Interviewer: The target is Immunity protein 53 from Eubacteriales, or possibly one domain of it: MSIDKFWIAYEYDREKMTAERVYRYDHGLMERKKIDGTWFEEREALCIFCGEDWDYEDITEEEANKITVKF

The starting binder is an antibody Fv: VH: QVQLKESGPGLVAPSQSLSITCTVSGFSDTIVVDSWIRQPPGKGLEWLGVIIFEVNKFYNSAFLSRLSISKDNSKSQVFLKMNSLQTDDTAIYYCVRRTKYDFQVWGAGTTVTVSS VL: DVLMTQTPLSLPVSLGDQASISCRSSQSLLTESGKNALEWYLQKPGQSPQLLIYKASNRASGVPDRFSGSGSGTDFTLKINRVEAEDLGLYYCFQTLTIVKTFGGGTKLEIK

Co-folded model of the target and the binder:
Amino acid sequence: MSIDKFWIAYEYDREKMTAERVYRYDHGLMERKKIDGTWFEEREALCIFCGEDWDYEDITEEEANKITVKF
Amino acid sequence: QVQLKESGPGLVAPSQSLSITCTVSGFSDTIVVDSWIRQPPGKGLEWLGVIIFEVNKFYNSAFLSRLSISKDNSKSQVFLKMNSLQTDDTAIYYCVRRTKYDFQVWGAGTTVTVSS
Amino acid sequence: DVLMTQTPLSLPVSLGDQASISCRSSQSLLTESGKNALEWYLQKPGQSPQLLIYKASNRASGVPDRFSGSGSGTDFTLKINRVEAEDLGLYYCFQTLTIVKTFGGGTKLEIK
């Protein structure tokens, strides 16, 4: 995973292409995917790397764009 | 093994600025988070701030106006700067590195005394 | 910032006693993943702090099983089943829910 740009998902189901949470990061911009497929900035989510919630898995940009978030 | 060593000025006059360097040695992961914590004499731990990756900086609100954290990965160094020191800024200052899955390393700390 | 209130400030014990330290947060520390963002640290005299418990109840590597953490939401407890001389020192709770972290005020575990 690059420290400049990456995509992560929680509870990713590859068969259904769904996840509970999906994030993307690009040079300081941390964003979370909404159920409608758009992204919003959630800077507090950087707390993931401060010692909590690291049960994510790395995904590709293509996967992040295709995944439907459940909420 | 990763080791952290703080290097600071020891004695600083009131109203001056503090600069502390944390030098990281040994192999370290690329996904790291570096923070600063201090302990005034006979008192508890105070979390000061953090730098996430190279650009995401966050500070304890009590120090927000006079605290700056930065790093230079090419030199394996993390920096703390604090302006407008007062005598109650006397403390042991620690740097801490955290990696994925709660691996963490603390420096031994450097004592800074603010006195005329 | 999240306020962390730790009690007692001083806990005098005899060796072999059970010790209990309480920590209360100003907001719930329960994460979206259902885990509590709460850590316990021990600082032995002359040393840097060391992690004892993470996610409220998990012992860090090398920590004896006489240490246990419990609680959820806003109320947390560290227990030491049978205090040994090496357990003496300063104990801190520490919230990791928010990016801006906060320590409790500390508890000094000392001999009566």
């Amino acid at each position: 995973m690059s420290i400049d740009k990456f995509w992560i998902a929680y509870e990713y189901d590859r068969e259904k292409m769904t996840a509970e949470r999906v994030y993307r990061y690009d040079h300081g911009l941390m964003e979370r995917k909404k159920i409608d497929g758009t992204w919003f900035e959630e800077r507090e989510a950087l707390c993931i790397f401060c010692g909590e919630d690291w049960d994510y898995e790395d995904i590709t940009e293509e996967e992040a764009n295709k995944i439907t978030v459940k909420f | 093994q990763v080791q952290l060593k703080e290097s600071g000025p020891g004695l600083v006059a009131p109203s001056q600025s503090l600069s502390i360097t944390c030098t990281v040695s040994g192999f370290s992961d690329t996904i790291v988070v570096d923070s600063w914590i201090r302990q005034p004499p006979g008192k508890g731990l105070e979390w000061l701030g953090v730098i996430i990756f190279e650009v995401n900086k966050f500070y304890n609100s009590a120090f927000l106006s006079r605290l700056s954290i930065s790093k230079d990965n090419s030199k394996s160094q993390v920096f703390l700067k604090m302006n407008s020191l007062q005598t109650d800024d006397t403390a042991i200052y620690y740097c801490v590195r955290r990696t994925k899955y709660d691996f963490q390393v603390w420096g031994a700390g450097t004592t800074v005394t603010v006195s005329s | 910032d999240v306020l962390m209130t730790q009690t007692p400030l001083s806990l005098p014990v005899s060796l072999g006693d059970q010790a209990s330290i309480s920590c209360r947060s100003s907001q719930s520390l329960l994460t979206e993943s259902g885990k509590n963002a709460l850590e316990w640290y021990l600082q032995k005299p002359g040393q840097s702090p060391q992690l004892l418990i993470y996610k409220a109840s998990n012992r860090a590597s090398g920590v004896p099983d006489r240490f246990s953490g419990s609680g959820s939401g806003t109320d947390f407890t560290l227990k030491i089943n049978r205090v040994e001389a090496e357990d003496l020192g300063l104990y801190y709770c520490f919230q990791t829910l928010t990016i801006v972290k906060t320590f409790g005020g500390g508890t000094k575990l000392e001999i009566k």

Where do they meet?

Designer: Numbering runs sequentially along each chain; H: and L: mark the heavy and light chains, and target residues have no prefix. CDR-H1, CDR-H2 and CDR-L3 cover a largely hydrophobic patch around Y25, L46, F49 and C50. CDR-H3 reaches W54, while CDR-L1 meets charged R21, R32 and D53. Every structure and binding verdict here comes from prediction, not measurement.

Interviewer: What do H:N56L, H:F58E and H:Y101F do?

Designer: They make a far inferior variant by the score. In CDR-H2, leucine loses the hydrogen bond to Y25, and glutamate gives up the ring's packing against R43 and L46. H:Y101 only grazes W54 to begin with, so the other changes are likelier causes.

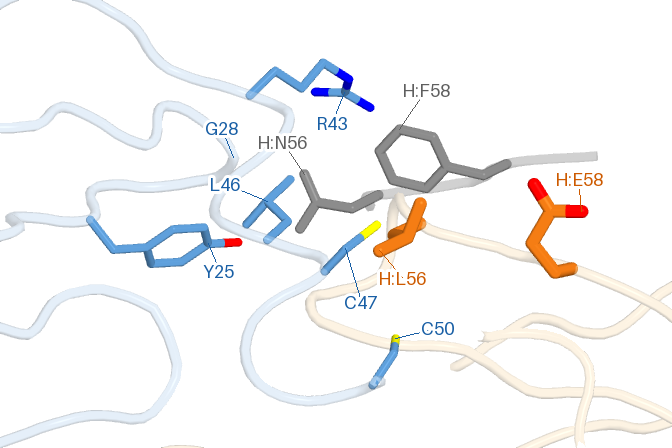
H:N56L and H:F58E near Y25, R43 and L46, with old side chains gray, new ones orange and target residues blue. Throughout, dashed lines are the polar contacts of just the one model drawn; the text follows the consensus of the predictions, so the two can differ.

Interviewer: And L:E32D, L:S33E and L:I99R?

Designer: Also far inferior to the start. The shorter L:D32 loses salt bridges to R21 and R32. L:E33 pairs with R21 but sits near negatively charged D53, and L:R99 gives up isoleucine's close fit against E44, L46 and C47.

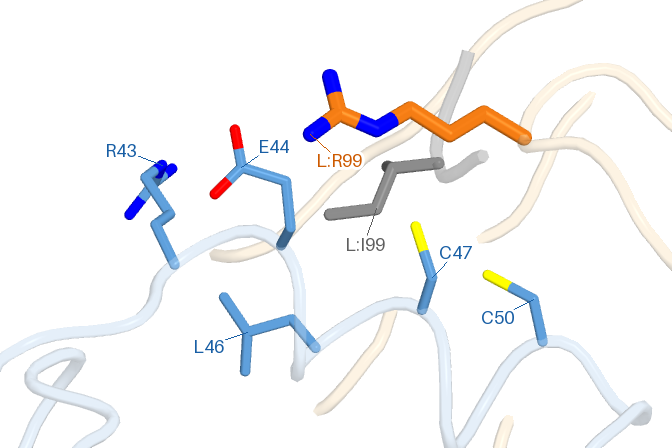
L:I99R beside E44, L46 and C47.

Interviewer: What about H:I52E, H:V55L and H:F58Q?

Designer: The score rates this far inferior. No reliable pose emerges, so I can only infer that polar replacements for H:I52 and H:F58 suit the surface around L46 poorly.

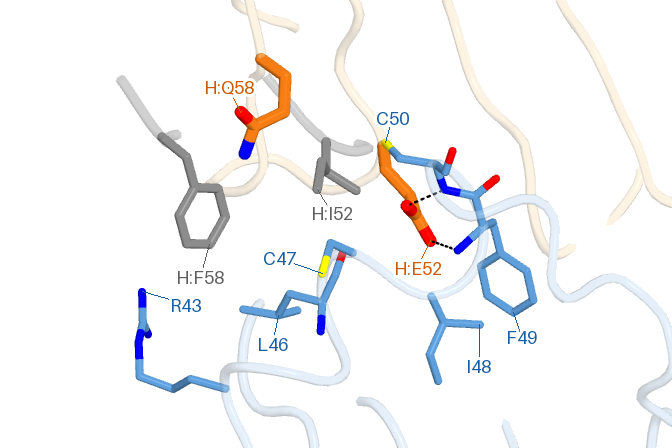
H:I52E and H:F58Q with R43, L46 and C50.

Interviewer: How do H:F53L, H:T99S and L:T96V fare?

Designer: This variant is superior and becomes the running best. H:L53 keeps F6 and Y25 while releasing I3 and F49, H:S99 brushes W54, and L:V96 rests against G51. H:R98 also gains a hydrogen bond to the C50 backbone and contact with W54. No single change can take the credit.

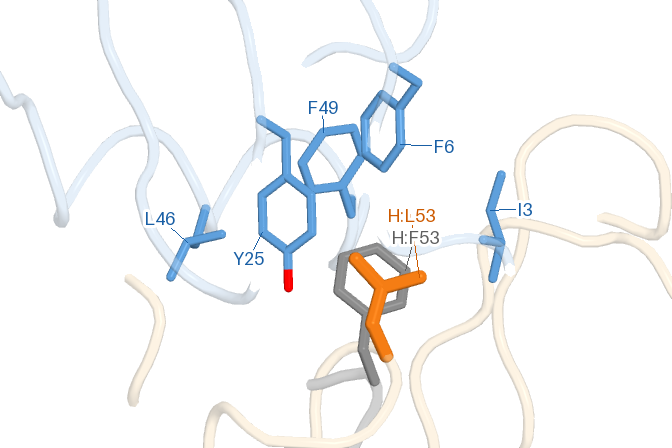
H:F53L among I3, F6, Y25 and F49.

Interviewer: What does H:R98Y do alone?

Designer: It is far inferior to the running best. Tyrosine loses both those CDR-H3 interactions, perhaps because a rigid ring cannot follow arginine's path to the backbone.

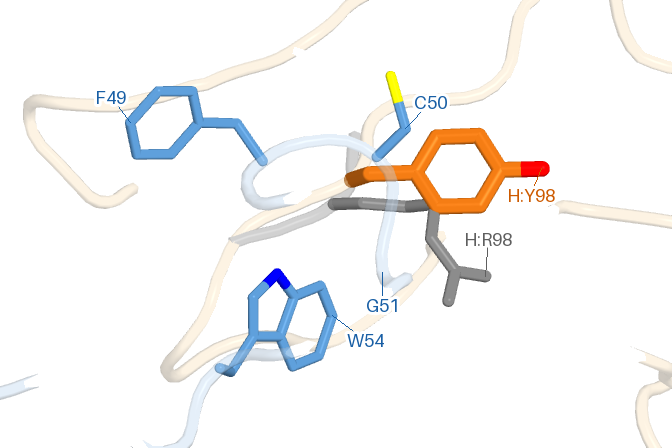
H:R98Y near C50 and W54.

Interviewer: And H:N56D?

Designer: Far inferior by the score. Local contacts don't explain it: aspartate keeps Y25 and L46 and adds a salt bridge to R43. Elsewhere, H:R98 and H:F103 lose their packing with W54, which may matter.

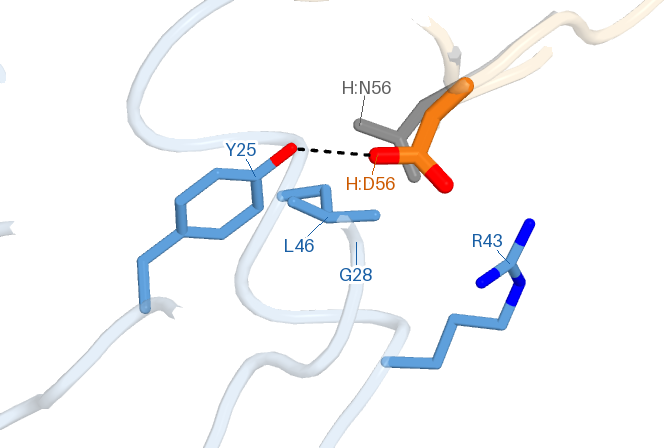
H:N56D with Y25, R43 and L46.

Interviewer: How about L:T31N?

Designer: It scores as superior and is carried forward. Threonine simply lies against E52; asparagine also hydrogen-bonds to that residue's backbone and contacts D53. The amide's extra reach probably suits this CDR-L1 position.

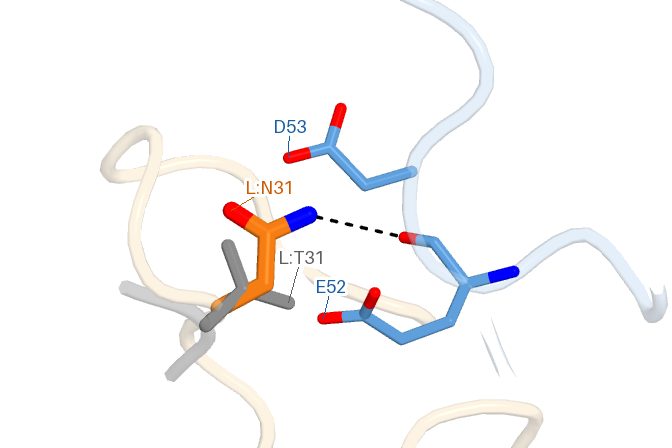
L:T31N beside E52 and D53.

Interviewer: What happens with H:N56L by itself?

Designer: The result is far inferior. Leucine still touches L46 but cannot make asparagine's hydrogen bonds to Y25 and the G28 backbone. Similar bulk without polar groups appears insufficient.

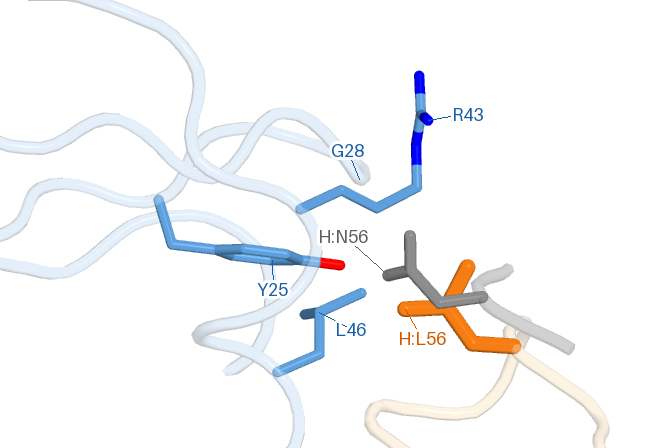
H:N56L near Y25, G28 and L46.

Interviewer: And H:V55P, H:Y101V and L:A37G?

Designer: Together they are far inferior, although none of the replaced residues makes much contact. Neighbouring H:N56 loses G28, so proline may distort CDR-H2, but the cause is uncertain.

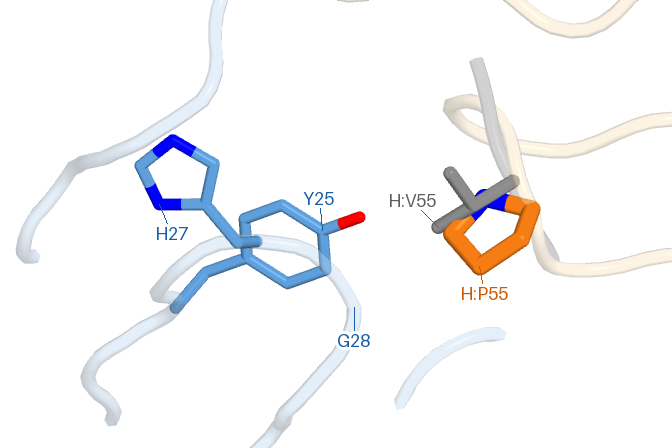
H:V55P near Y25, H27 and G28.

Interviewer: What of H:F58L, L:S33P and L:L97F?

Designer: By the score, far inferior. H:L58 loses the packing with R43 and L46, and L:P33 lacks the hydroxyl for bonding to R21 and D53. L:F97 remains peripheral, while L:N31 loses its backbone bond to E52.

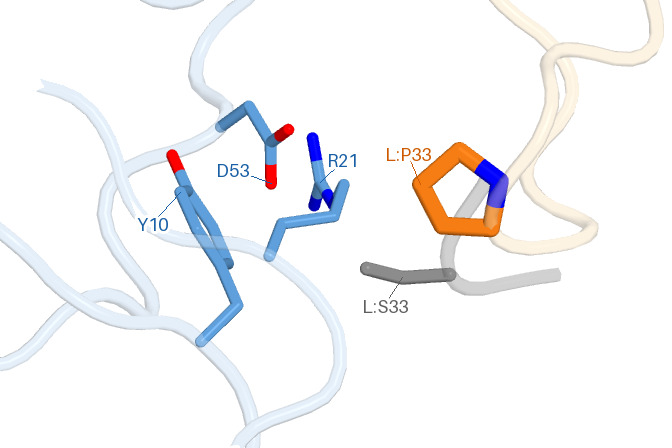
L:S33P with R21 and D53.

Interviewer: How do H:V32P, H:L53M and H:R98H compare?

Designer: They are inferior to the running best. Methionine trades F6 for I3, and histidine loses the C50 hydrogen bond and W54 contact. Neither H:V32 nor H:P32 steadily touches the target.

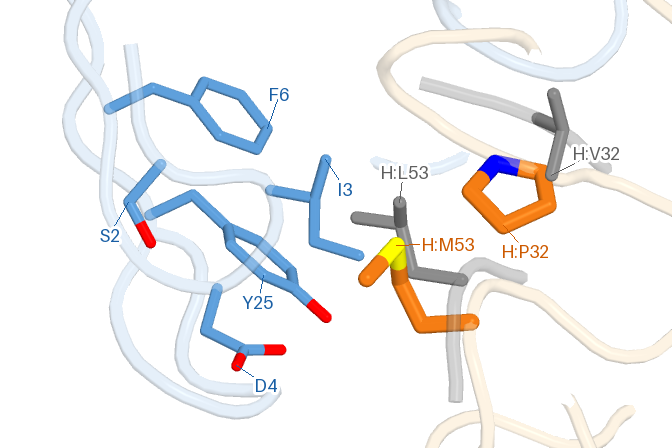
H:L53M and H:V32P with I3, F6 and Y25.

Interviewer: And H:R98H with L:E32D and L:L97I?

Designer: That combination is far inferior. Histidine again misses the C50 bond. L:D32 retains R32 but loses R21, suggesting that glutamate's length helps span both arginines. L:I97 makes only glancing contact.

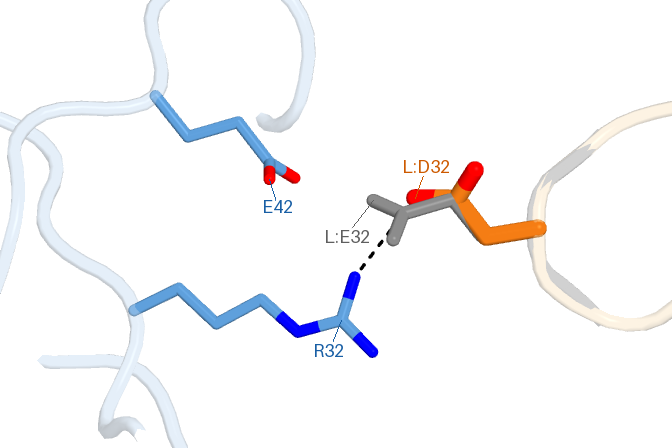
L:E32D near R32 and E42, with the old binder overlaid on the new pose.

Interviewer: What about H:V33A, L:I99L and L:K101N?

Designer: Superior by the score, so all three join the running best. H:A33 keeps C50 but releases F49, L:L99 preserves the packing along E44, L46 and C47, and L:N101 draws back from C50. H:E54 and framework H:N73 gain hydrogen bonds to S2. Removing a charge beside the hydrophobic patch may help, though no change is isolated.

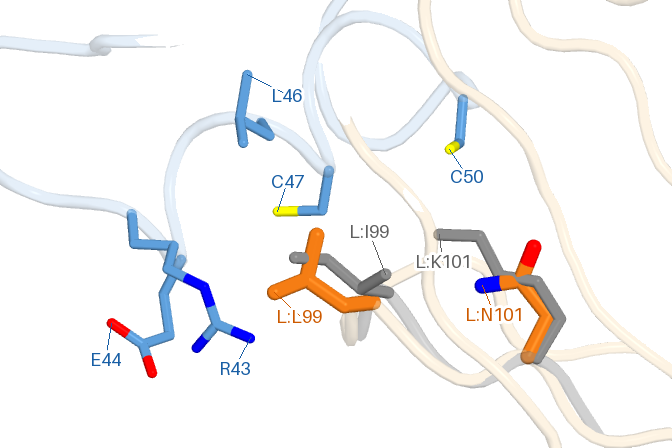
L:I99L and L:K101N near E44, L46, C47 and C50.

Interviewer: What follows from H:T30G, H:S99R and L:N31L?

Designer: An inferior variant. Glycine loses most contact with I3, and H:R99, like serine, only skims W54. L:L31 stays against E52 without the backbone hydrogen bond, consistent with the amide being useful there.

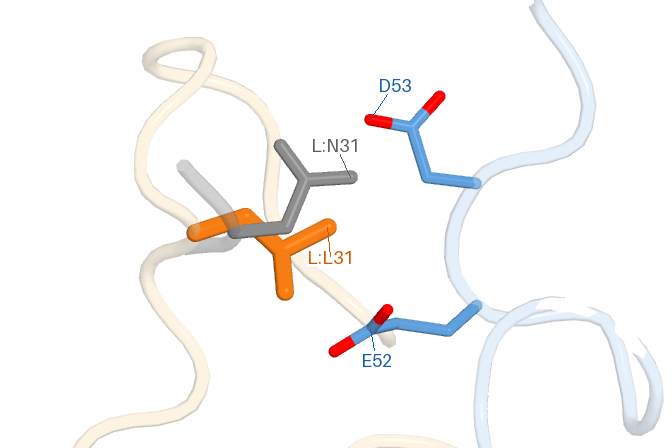
L:N31L beside E52 and D53.

Interviewer: And H:L53G, H:N56R and H:R98H?

Designer: The variant is about level with the running best, which stays. Glycine gives up packing with F6 and Y25. H:R56 loses the Y25 bond but keeps G28 and L46 and forms a salt bridge with E41. Here H:H98 does bond to the C50 backbone. These interactions may offset the losses.

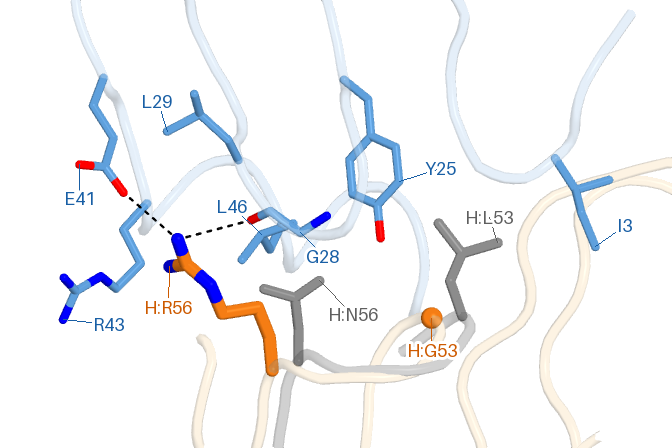
H:N56R and H:L53G with Y25, G28, E41 and L46.

Interviewer: Which design is best overall?

Designer: The one carrying H:V33A, H:F53L, H:T99S, L:T31N, L:T96V, L:I99L and L:K101N. It is far superior to the start by the score, with a confidently predicted interface: VH: QVQLKESGPGLVAPSQSLSITCTVSGFSDTIVADSWIRQPPGKGLEWLGVIILEVNKFYNSAFLSRLSISKDNSKSQVFLKMNSLQTDDTAIYYCVRRSKYDFQVWGAGTTVTVSS VL: DVLMTQTPLSLPVSLGDQASISCRSSQSLLNESGKNALEWYLQKPGQSPQLLIYKASNRASGVPDRFSGSGSGTDFTLKINRVEAEDLGLYYCFQVLTLVNTFGGGTKLEIK

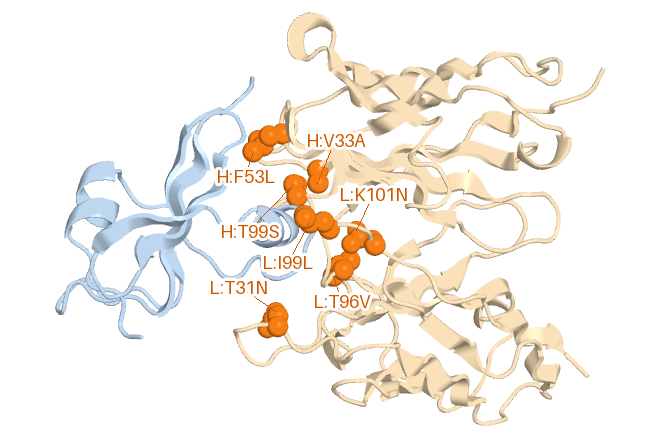
The final complex, with the target pale blue, the binder pale orange and changed side chains as orange spheres.

Interviewer: What does this target want from a binder?

Designer: The predictions favor hydrophobic cover over the L46 to C50 stretch from H:I52, H:F58 and L:L99, with H:L53 against F6 and Y25. Around that, they favor hydrogen-bond donors that reach the target's backbone: H:N56 to G28, H:R98 to C50 and L:N31 to E52. H:R98, H:K100 and H:F103 cover W54. At the charged edge, glutamate at L:32 spans R21 and R32, and serine at L:33 links R21 and D53.

The clearest things to avoid are leucine or aspartate at H:56 and tyrosine at H:98. Variants with new loop prolines, a shorter acid at L:32, or charges replacing the hydrophobic cover are also disfavored, though that evidence comes from combined changes.